# Shaping a nanobody against a TfoX N-terminal domain

This site on the TfoX N-terminal domain-containing protein from a Cytophagales bacterium posed a mixed chemical problem. Its loops and strands set greasy phenylalanine, methionine and tryptophan side chains among lysines and exposed backbone, so a binder had to cover nonpolar surface while satisfying polar groups.

Target sequence: MTSPSEVLASIAEQQPDVYKLGKTFGNPCLKLVSTNKVPVMAREASIVLKLPQETINMLLKEEGNRMYIPMTGKPMKEWLEVPDTYAHRWEALIGEATAFIQTS

Starting nanobody: QVQLVESGGGLVQAGGSLRLSCAASGRSISIYTMGWFRQAPGKERDIVAAISPDGRNTYYADSVKGRFTISRDNAKNTVYLQMNSLKPEDTAVYYCNAQLLDYRTGKLEDSWGQGTQVTVSS

Folding the sequences together gives this model.
């Protein structure tokens, strides 16, 4: 199946007026062209997205989804890690994350 | 905005050691994830090592594990890269990086030094 990095690269290629590829310490991410904000980052077998807490609370009920813990060691509000077992949902979630971060 | 200046690069024989320093000014580095990246001619800039704001978590590229050590001294606003057992393949311009992703807004701050040349001769 297509890796998280390939999914992000494909989205940026298909929507270059909205997204550009970036990196957060070597991890591929999407940046919004308009604001340079980051709605989503790729890890080896997951993506990490900025989502409304209500959406996160619902998704956390599903096995494998978990709050993102960055290098600082503390879970971050509004950031959810979604494993590749749910890769079929990633594009829709990236769209929701994009809409959310634009209002933040 | 944080400003970063690298020093300590130079010419060294294979098997030797160098210590790079990155002096920061304008802001305290205590909130930034700090990193060292390198770029050889004709290649992309690649991560070498990174260290969390409090210094408790580190990352190393596989090619440098066991040979390189990143450290930080927040009181001196300085980051270091100790490079041991150097190989010709380590020849590159080394860049210091300060990165802060503001998780509340999603905004990325990303600051780079001008780089310091490391040349490892056989």
């Amino acid at each position: 199946m297509t890796s998280p990095s390939e999914v992000l690269a494909s989205i940026a290629e298909q929507q270059p007026d909205v997204y550009k590829l970036g990196k957060t310490f070597g991890n591929p991410c999407l940046k919004l062209v308009s604001t340079n904000k980051v709605p989503v980052m790729a890890r080896e077998a997951s993506i990490v997205l900025k989502l409304p807490q209500e959406t996160i609370n619902m998704l956390l009920k599903e096995e494998g989804n978990r709050m993102y813990i960055p290098m600082t060691g503390k879970p971050m509000k509004e950031w959810l890690e979604v494993p590749d077992t749910y890769a079929h949902r990633w594009e829709a979630l990236i769209g929701e994350a994009t809409a959310f971060i634009q209002t933040s | 905005q944080v400003q970063l200046v690298e020093s300590g690069g130079g010419l060294v024989q294979a098997g030797g050691s160098l210590r790079l320093s990155c002096a920061a000014s304008g802001r305290s580095i205590s909130i930034y994830t700090m990193g060292w990246f390198r770029q050889a001619p004709g290649k992309e800039r690649d991560i070498v090592a990174a260290i969390s704001p409090d210094g408790r978590n580190t990352y190393y590229a596989d090619s440098v594990k066991g040979r390189f050590t990143i450290s930080r001294d927040n009181a001196k606003n300085t980051v270091y890269l100790q490079m041991n057992s150097l190989k010709p393949e380590d020849t590159a311009v080394y860049y210091c990086n300060a990165q802060l992703l503001d998780y509340r807004t999603g905004k990325l701050e990303d600051s780079w030094g001008q780089g310091t040349q490391v040349t490892v001769s056989s």

Every structure and outcome here was computed, and none was measured. Numbering runs sequentially along each chain, not by an antibody scheme.

In the starting design, the first lead, binder Thr33, Ile47 and Gln99 surrounded target Phe25. CDR2 met target Met71, while CDR3 stretched across target Val38, Lys50 and Trp79.

## S52L+P53E+N97I

With S52L+P53E+N97I, the binder was predicted to grip the target far more loosely than the current lead. Binder Ser52 in CDR2 had grazed target Met71, while binder Pro53 and Asn97 had no stable contacts. The variant could not be placed reliably, so contacts did not explain the loss.

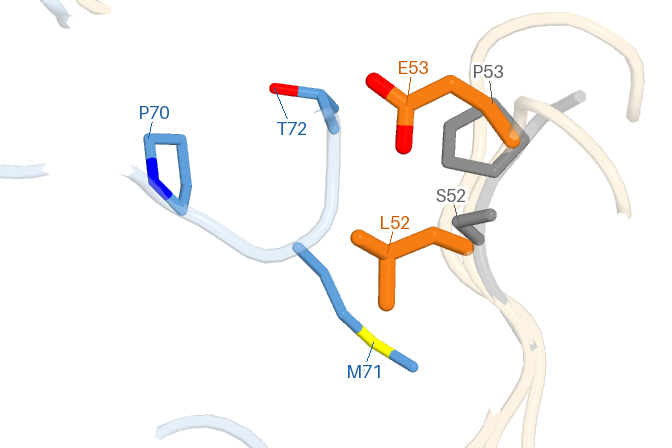
S52L and P53E are overlaid on the earlier pose near target Pro70, Met71 and Thr72, with old side chains gray, new ones orange and target residues blue. Dashes in these pictures mark polar contacts in a single prediction; some don't hold up in repeat predictions, and the text doesn't count them.

## S52K+N97V+G106S

Predicted engagement by the S52K+N97V+G106S design waned, and its binding position was uncertain. Binder Ser52 and Asn97 had offered little contact, but Gly106 in CDR3 had shared a backbone hydrogen bond with target Val38. A side chain there may have disturbed that pairing.

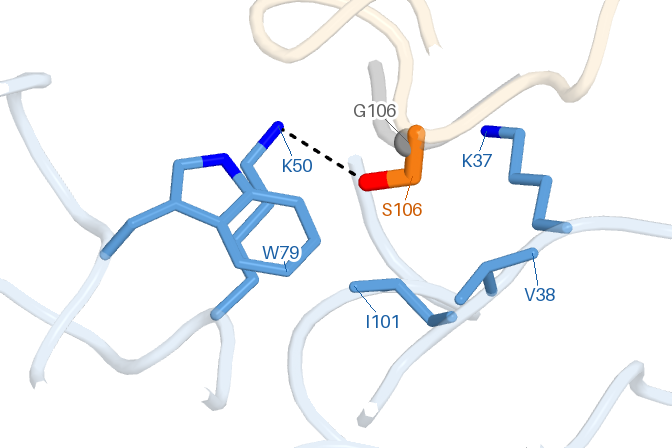
G106S is shown with target Lys37, Val38 and Lys50.

## Y59R+Q99N

Y59R+Q99N was computed to be a probable wash. In CDR2, arginine skimmed target Met71 as tyrosine had. In CDR3, the shorter Asn99 still lay against target Phe25 but gave up glutamine's bond to that residue's backbone and its contact with target Thr24.

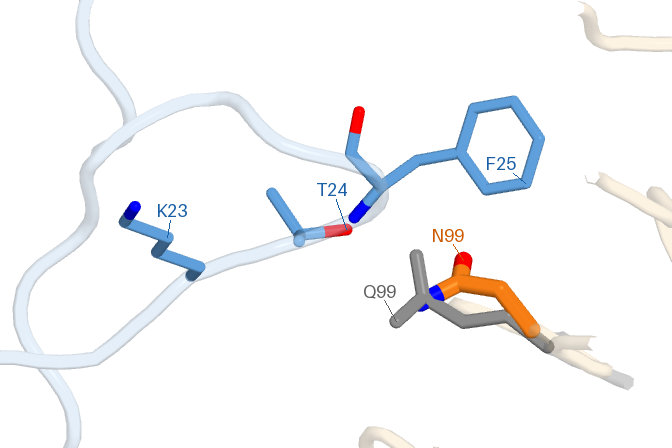
Q99N is shown with target Lys23, Thr24 and Phe25.

## L100N+Y103E

The L100N+Y103E design's predicted binding outperformed the current lead, and both substitutions were carried forward. Binder Tyr103 had rested against target Tyr68, Pro70, Met76 and Trp79. Glu103 kept the backbone bonds to target Lys50 and Trp79 and the Met76 contact, and also reached target Lys77, hydrogen-bonding to its backbone.

A carboxylate plausibly suited this lysine-rich edge. Binder position 100 made no lasting contact either way, but could have influenced loop shape. Elsewhere, binder Leu101 exchanged target Met41 for Trp79, and CDR2 gained contacts with target Met71 and Thr72.

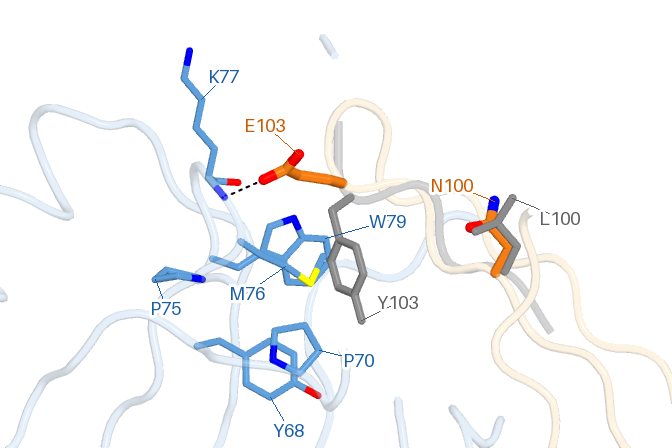
Y103E and L100N are shown with target Met76, Lys77 and Trp79.

## N97D+D102N

After N97D+D102N, the binder was expected to hold about as tightly as the current lead. These CDR3 positions stayed at the fringes of target Phe25 and Trp79, respectively, which may explain why moving a charge between them mattered little.

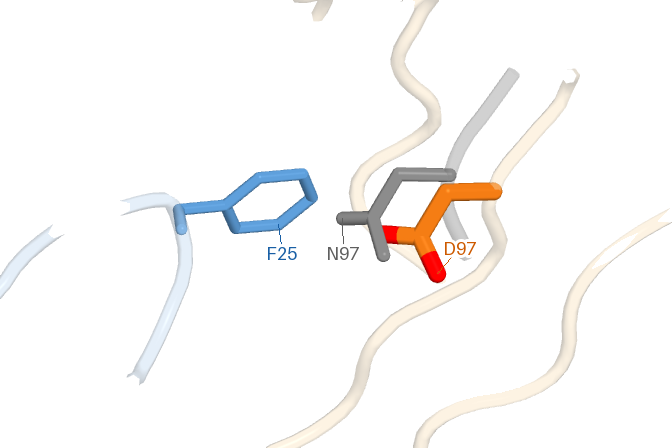
N97D is shown with target Phe25.

## Q99E+E103Y

Modelled engagement by the Q99E+E103Y design weakened. Binder Glu99 gained a hydrogen bond to target Thr24 but no longer nestled against Phe25. Binder Tyr103 recovered target Tyr68 and Pro70 while losing the bonds to Lys50 and Lys77. Either substitution could have been responsible.

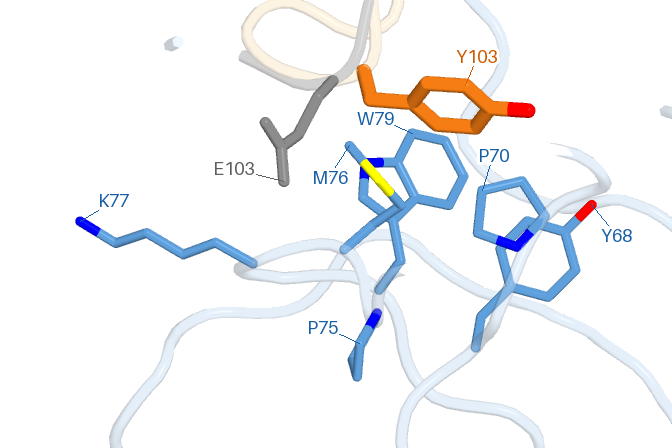
E103Y is shown with target Tyr68, Pro70 and Lys77.

## Q99E+E103F

Q99E+E103F was a probable impairment in the prediction. Binder Glu99 retained glutamine's contacts, and binder Phe103 kept the backbone bonds while covering the same patch as tyrosine. Target Lys77 was again abandoned, suggesting that it mattered more than aromatic packing, although Q99E accompanied both rings.

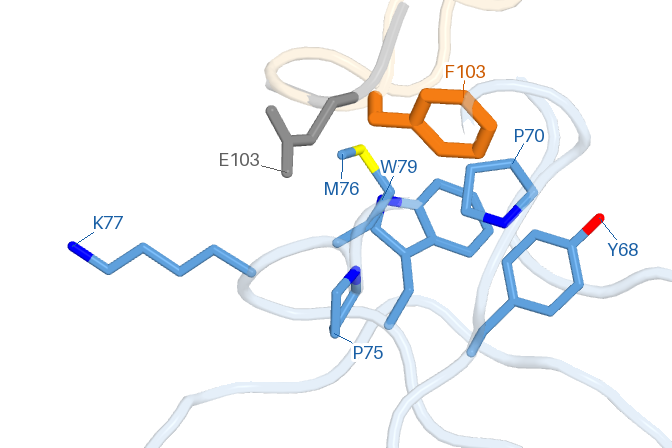
E103F is shown with target Tyr68, Pro70 and Lys77.

## D102Y

The D102Y design's computed binding surpassed the current lead, which it replaced. Like aspartate, binder Tyr102 only brushed target Trp79, so its own contacts did not explain the gain. The effect may have been indirect: binder Pro53 now met target Thr72 and binder Leu101 regained target Met41, although binder Asn57 lost its bond to Thr72.

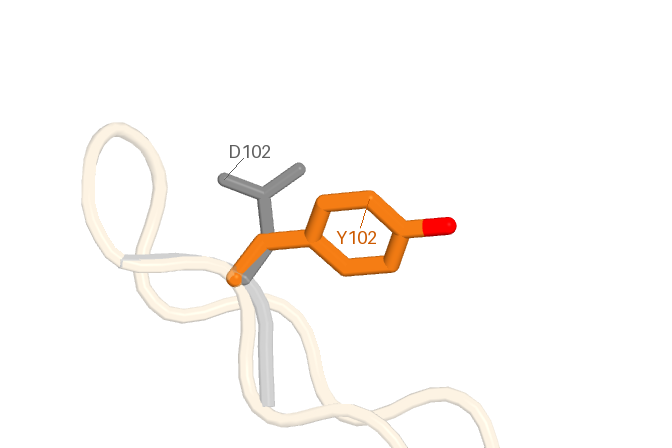
D102Y is shown with no target residue close enough to draw.

## T33N+M34H+N57K

With T33N+M34H+N57K, the predicted grip was looser than the current lead's. The CDR1 positions stayed near target Phe25, and binder Lys57 preserved a bond to the backbone of target Met71. However, binder Phe37, Ala50 and Pro53 lost target Phe25, Met71 and Thr72, respectively, suggesting disturbed packing nearby.

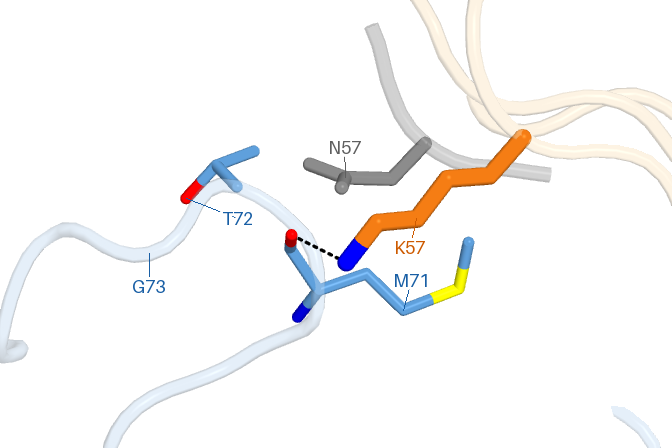
N57K is shown with target Met71, Thr72 and Gly73.

## Y59R+E103P+R104K

Predicted engagement by the Y59R+E103P+R104K design declined. Binder Arg59 remained peripheral, and binder Lys104 kept the backbone bond to target Lys50. Binder Pro103, lacking a polar side chain, lost target Lys77, a plausible cause that was not isolated.

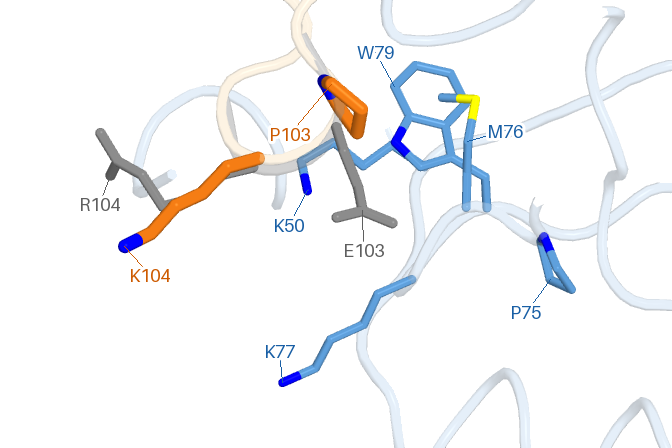
E103P and R104K are shown with target Lys50, Met76 and Lys77.

## G35T+E103A+G106N

G35T+E103A+G106N was computed to be a severe impairment, and no dependable binding geometry emerged. Alanine removed the binder carboxylate that had reached target Lys77. The other substitutions added bulk where glycines had approached target Phe25 and Val38, so crowding was also possible.

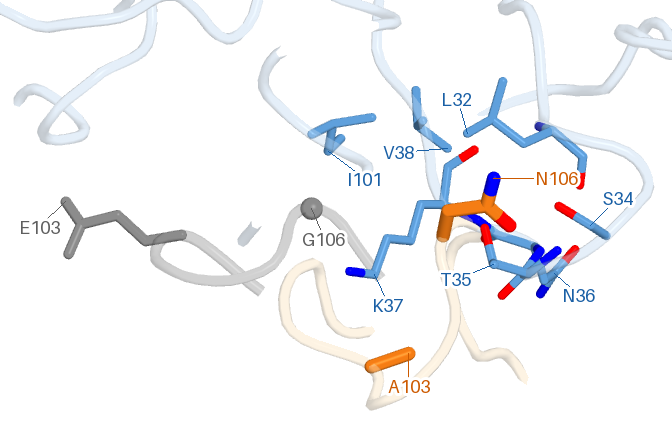
G106N and E103A are overlaid on the earlier pose, with target Asn36, Lys37 and Val38.

## Q99E+E103Y+R104G

The Q99E+E103Y+R104G design's predicted binding fell far short of the current lead. Binder Glu99 and Gly104 preserved the earlier contacts, but Tyr103 again traded target Lys77 for the nonpolar patch. Binder Phe37, Pro53 and Leu101 also lost contacts. Glycine may additionally have made CDR3 too flexible.

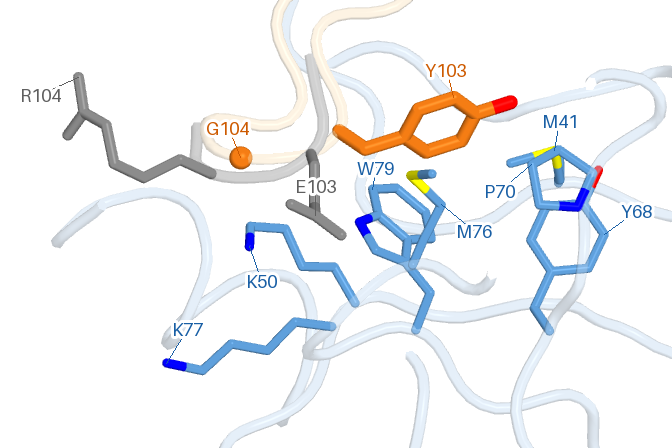
E103Y and R104G are shown with target Lys50, Tyr68 and Lys77.

## Y59R

With Y59R alone, the binder was predicted to grip about as tightly as the current lead, which was retained. Binder Arg59 settled more fully against target Met71 than tyrosine had, but the added contact brought no evident benefit.

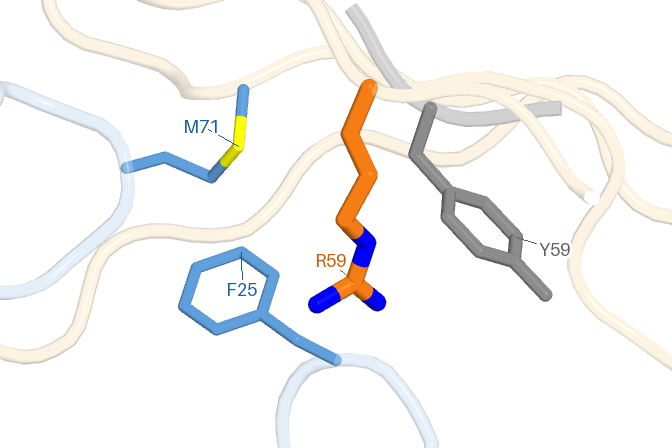
Y59R is shown with target Phe25 and Met71.

## S52T+L108V

Computed engagement by the S52T+L108V design diminished. Binder Thr52 added target Thr72 to its Met71 contact, while binder Pro53 lost Thr72. In CDR3, Val108 kept target Val38 but lost leucine's contact with target Thr24 and its backbone bonds to Asn36. The shorter, β-branched side chain may have fitted less well.

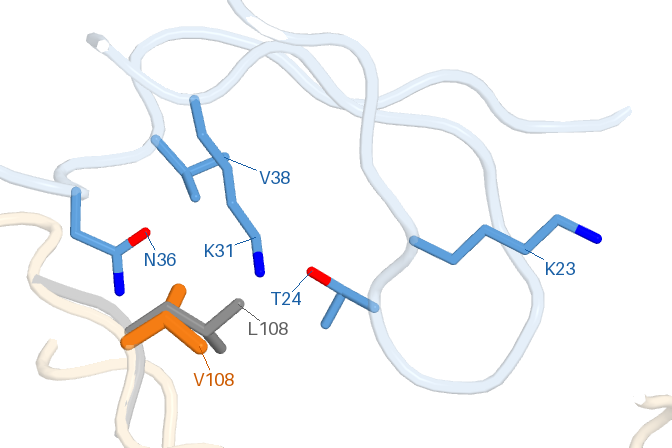
L108V is shown with target Thr24, Asn36 and Val38.

## Y59R+Q99N+K107R

Y59R+Q99N+K107R was predicted to be a large improvement and became the current lead. Binder Arg59 leaned on target Met71. Binder Asn99 stayed against target Phe25 and hydrogen-bonded to Thr24, while binder Asp110 took over the bond to the Phe25 backbone. Binder Thr33 and Asn97 added packing against target Met71 and Phe25, respectively.

Binder Arg107 merely grazed target Lys37. Since Y59R had been neutral alone and, on the starting design, with Q99N, the gain may have depended on K107R or on the combination with earlier CDR3 changes.

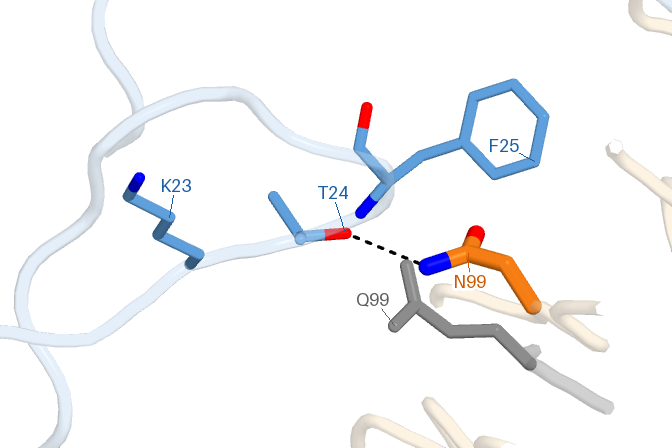
Q99N is shown with target Lys23, Thr24 and Phe25.

## P53E+Y102E

The P53E+Y102E design's modelled binding greatly underperformed the current lead. Binder Glu53 drew back from target Thr72, and binder Thr33, Ser52 and Asn57 lost interactions with target Met71. Binder Glu102 remained peripheral, while binder Arg107 approached the like charge of target Lys37. Losing proline may have unsettled CDR2, but the beneficial Tyr102 was removed too.

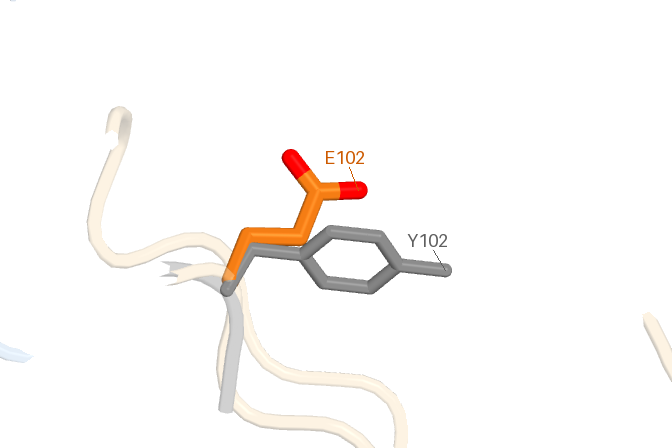
Y102E is shown with no target residue close enough to draw.

## What this target wanted

The best design combined Y59R+Q99N+L100N+D102Y+Y103E+K107R. It was predicted to bind far better than the start, through a confidently modelled interface.

Final sequence: QVQLVESGGGLVQAGGSLRLSCAASGRSISIYTMGWFRQAPGKERDIVAAISPDGRNTRYADSVKGRFTISRDNAKNTVYLQMNSLKPEDTAVYYCNANNLYERTGRLEDSWGQGTQVTVSS

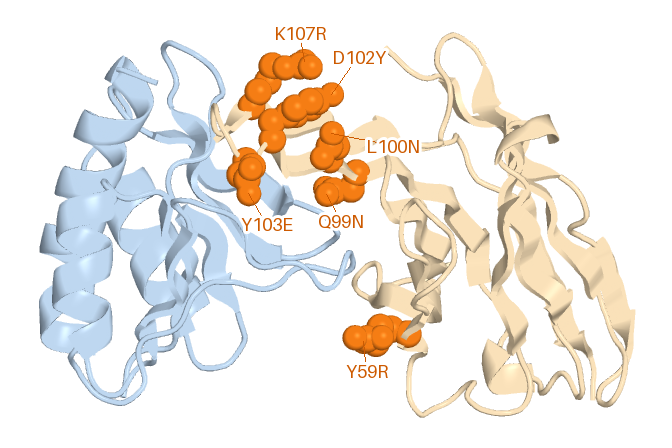
The final complex is shown with the target pale blue, the binder pale orange and the substituted side chains as orange spheres.

The predictions favored enclosing target Phe25 and Met71 with nonpolar binder residues (Phe37, Ile47, Ala50) and compact polar ones (Thr33, Ser52, Asn57, Asn97, Asn99). In CDR3, they favored leucines at 101 and 108 against target Val38, backbone bonds from Arg104 and Gly106, and glutamate at 103 beside target Lys77. Tyrosine at binder position 102 was the only substitution that helped in isolation.

They disfavored designs with aromatic residues, proline or alanine at binder position 103, glutamate at 53, 99 or 102, larger residues at 52 or 106, or valine at 108. Each warning came from combined substitutions, so the individual costs remained uncertain.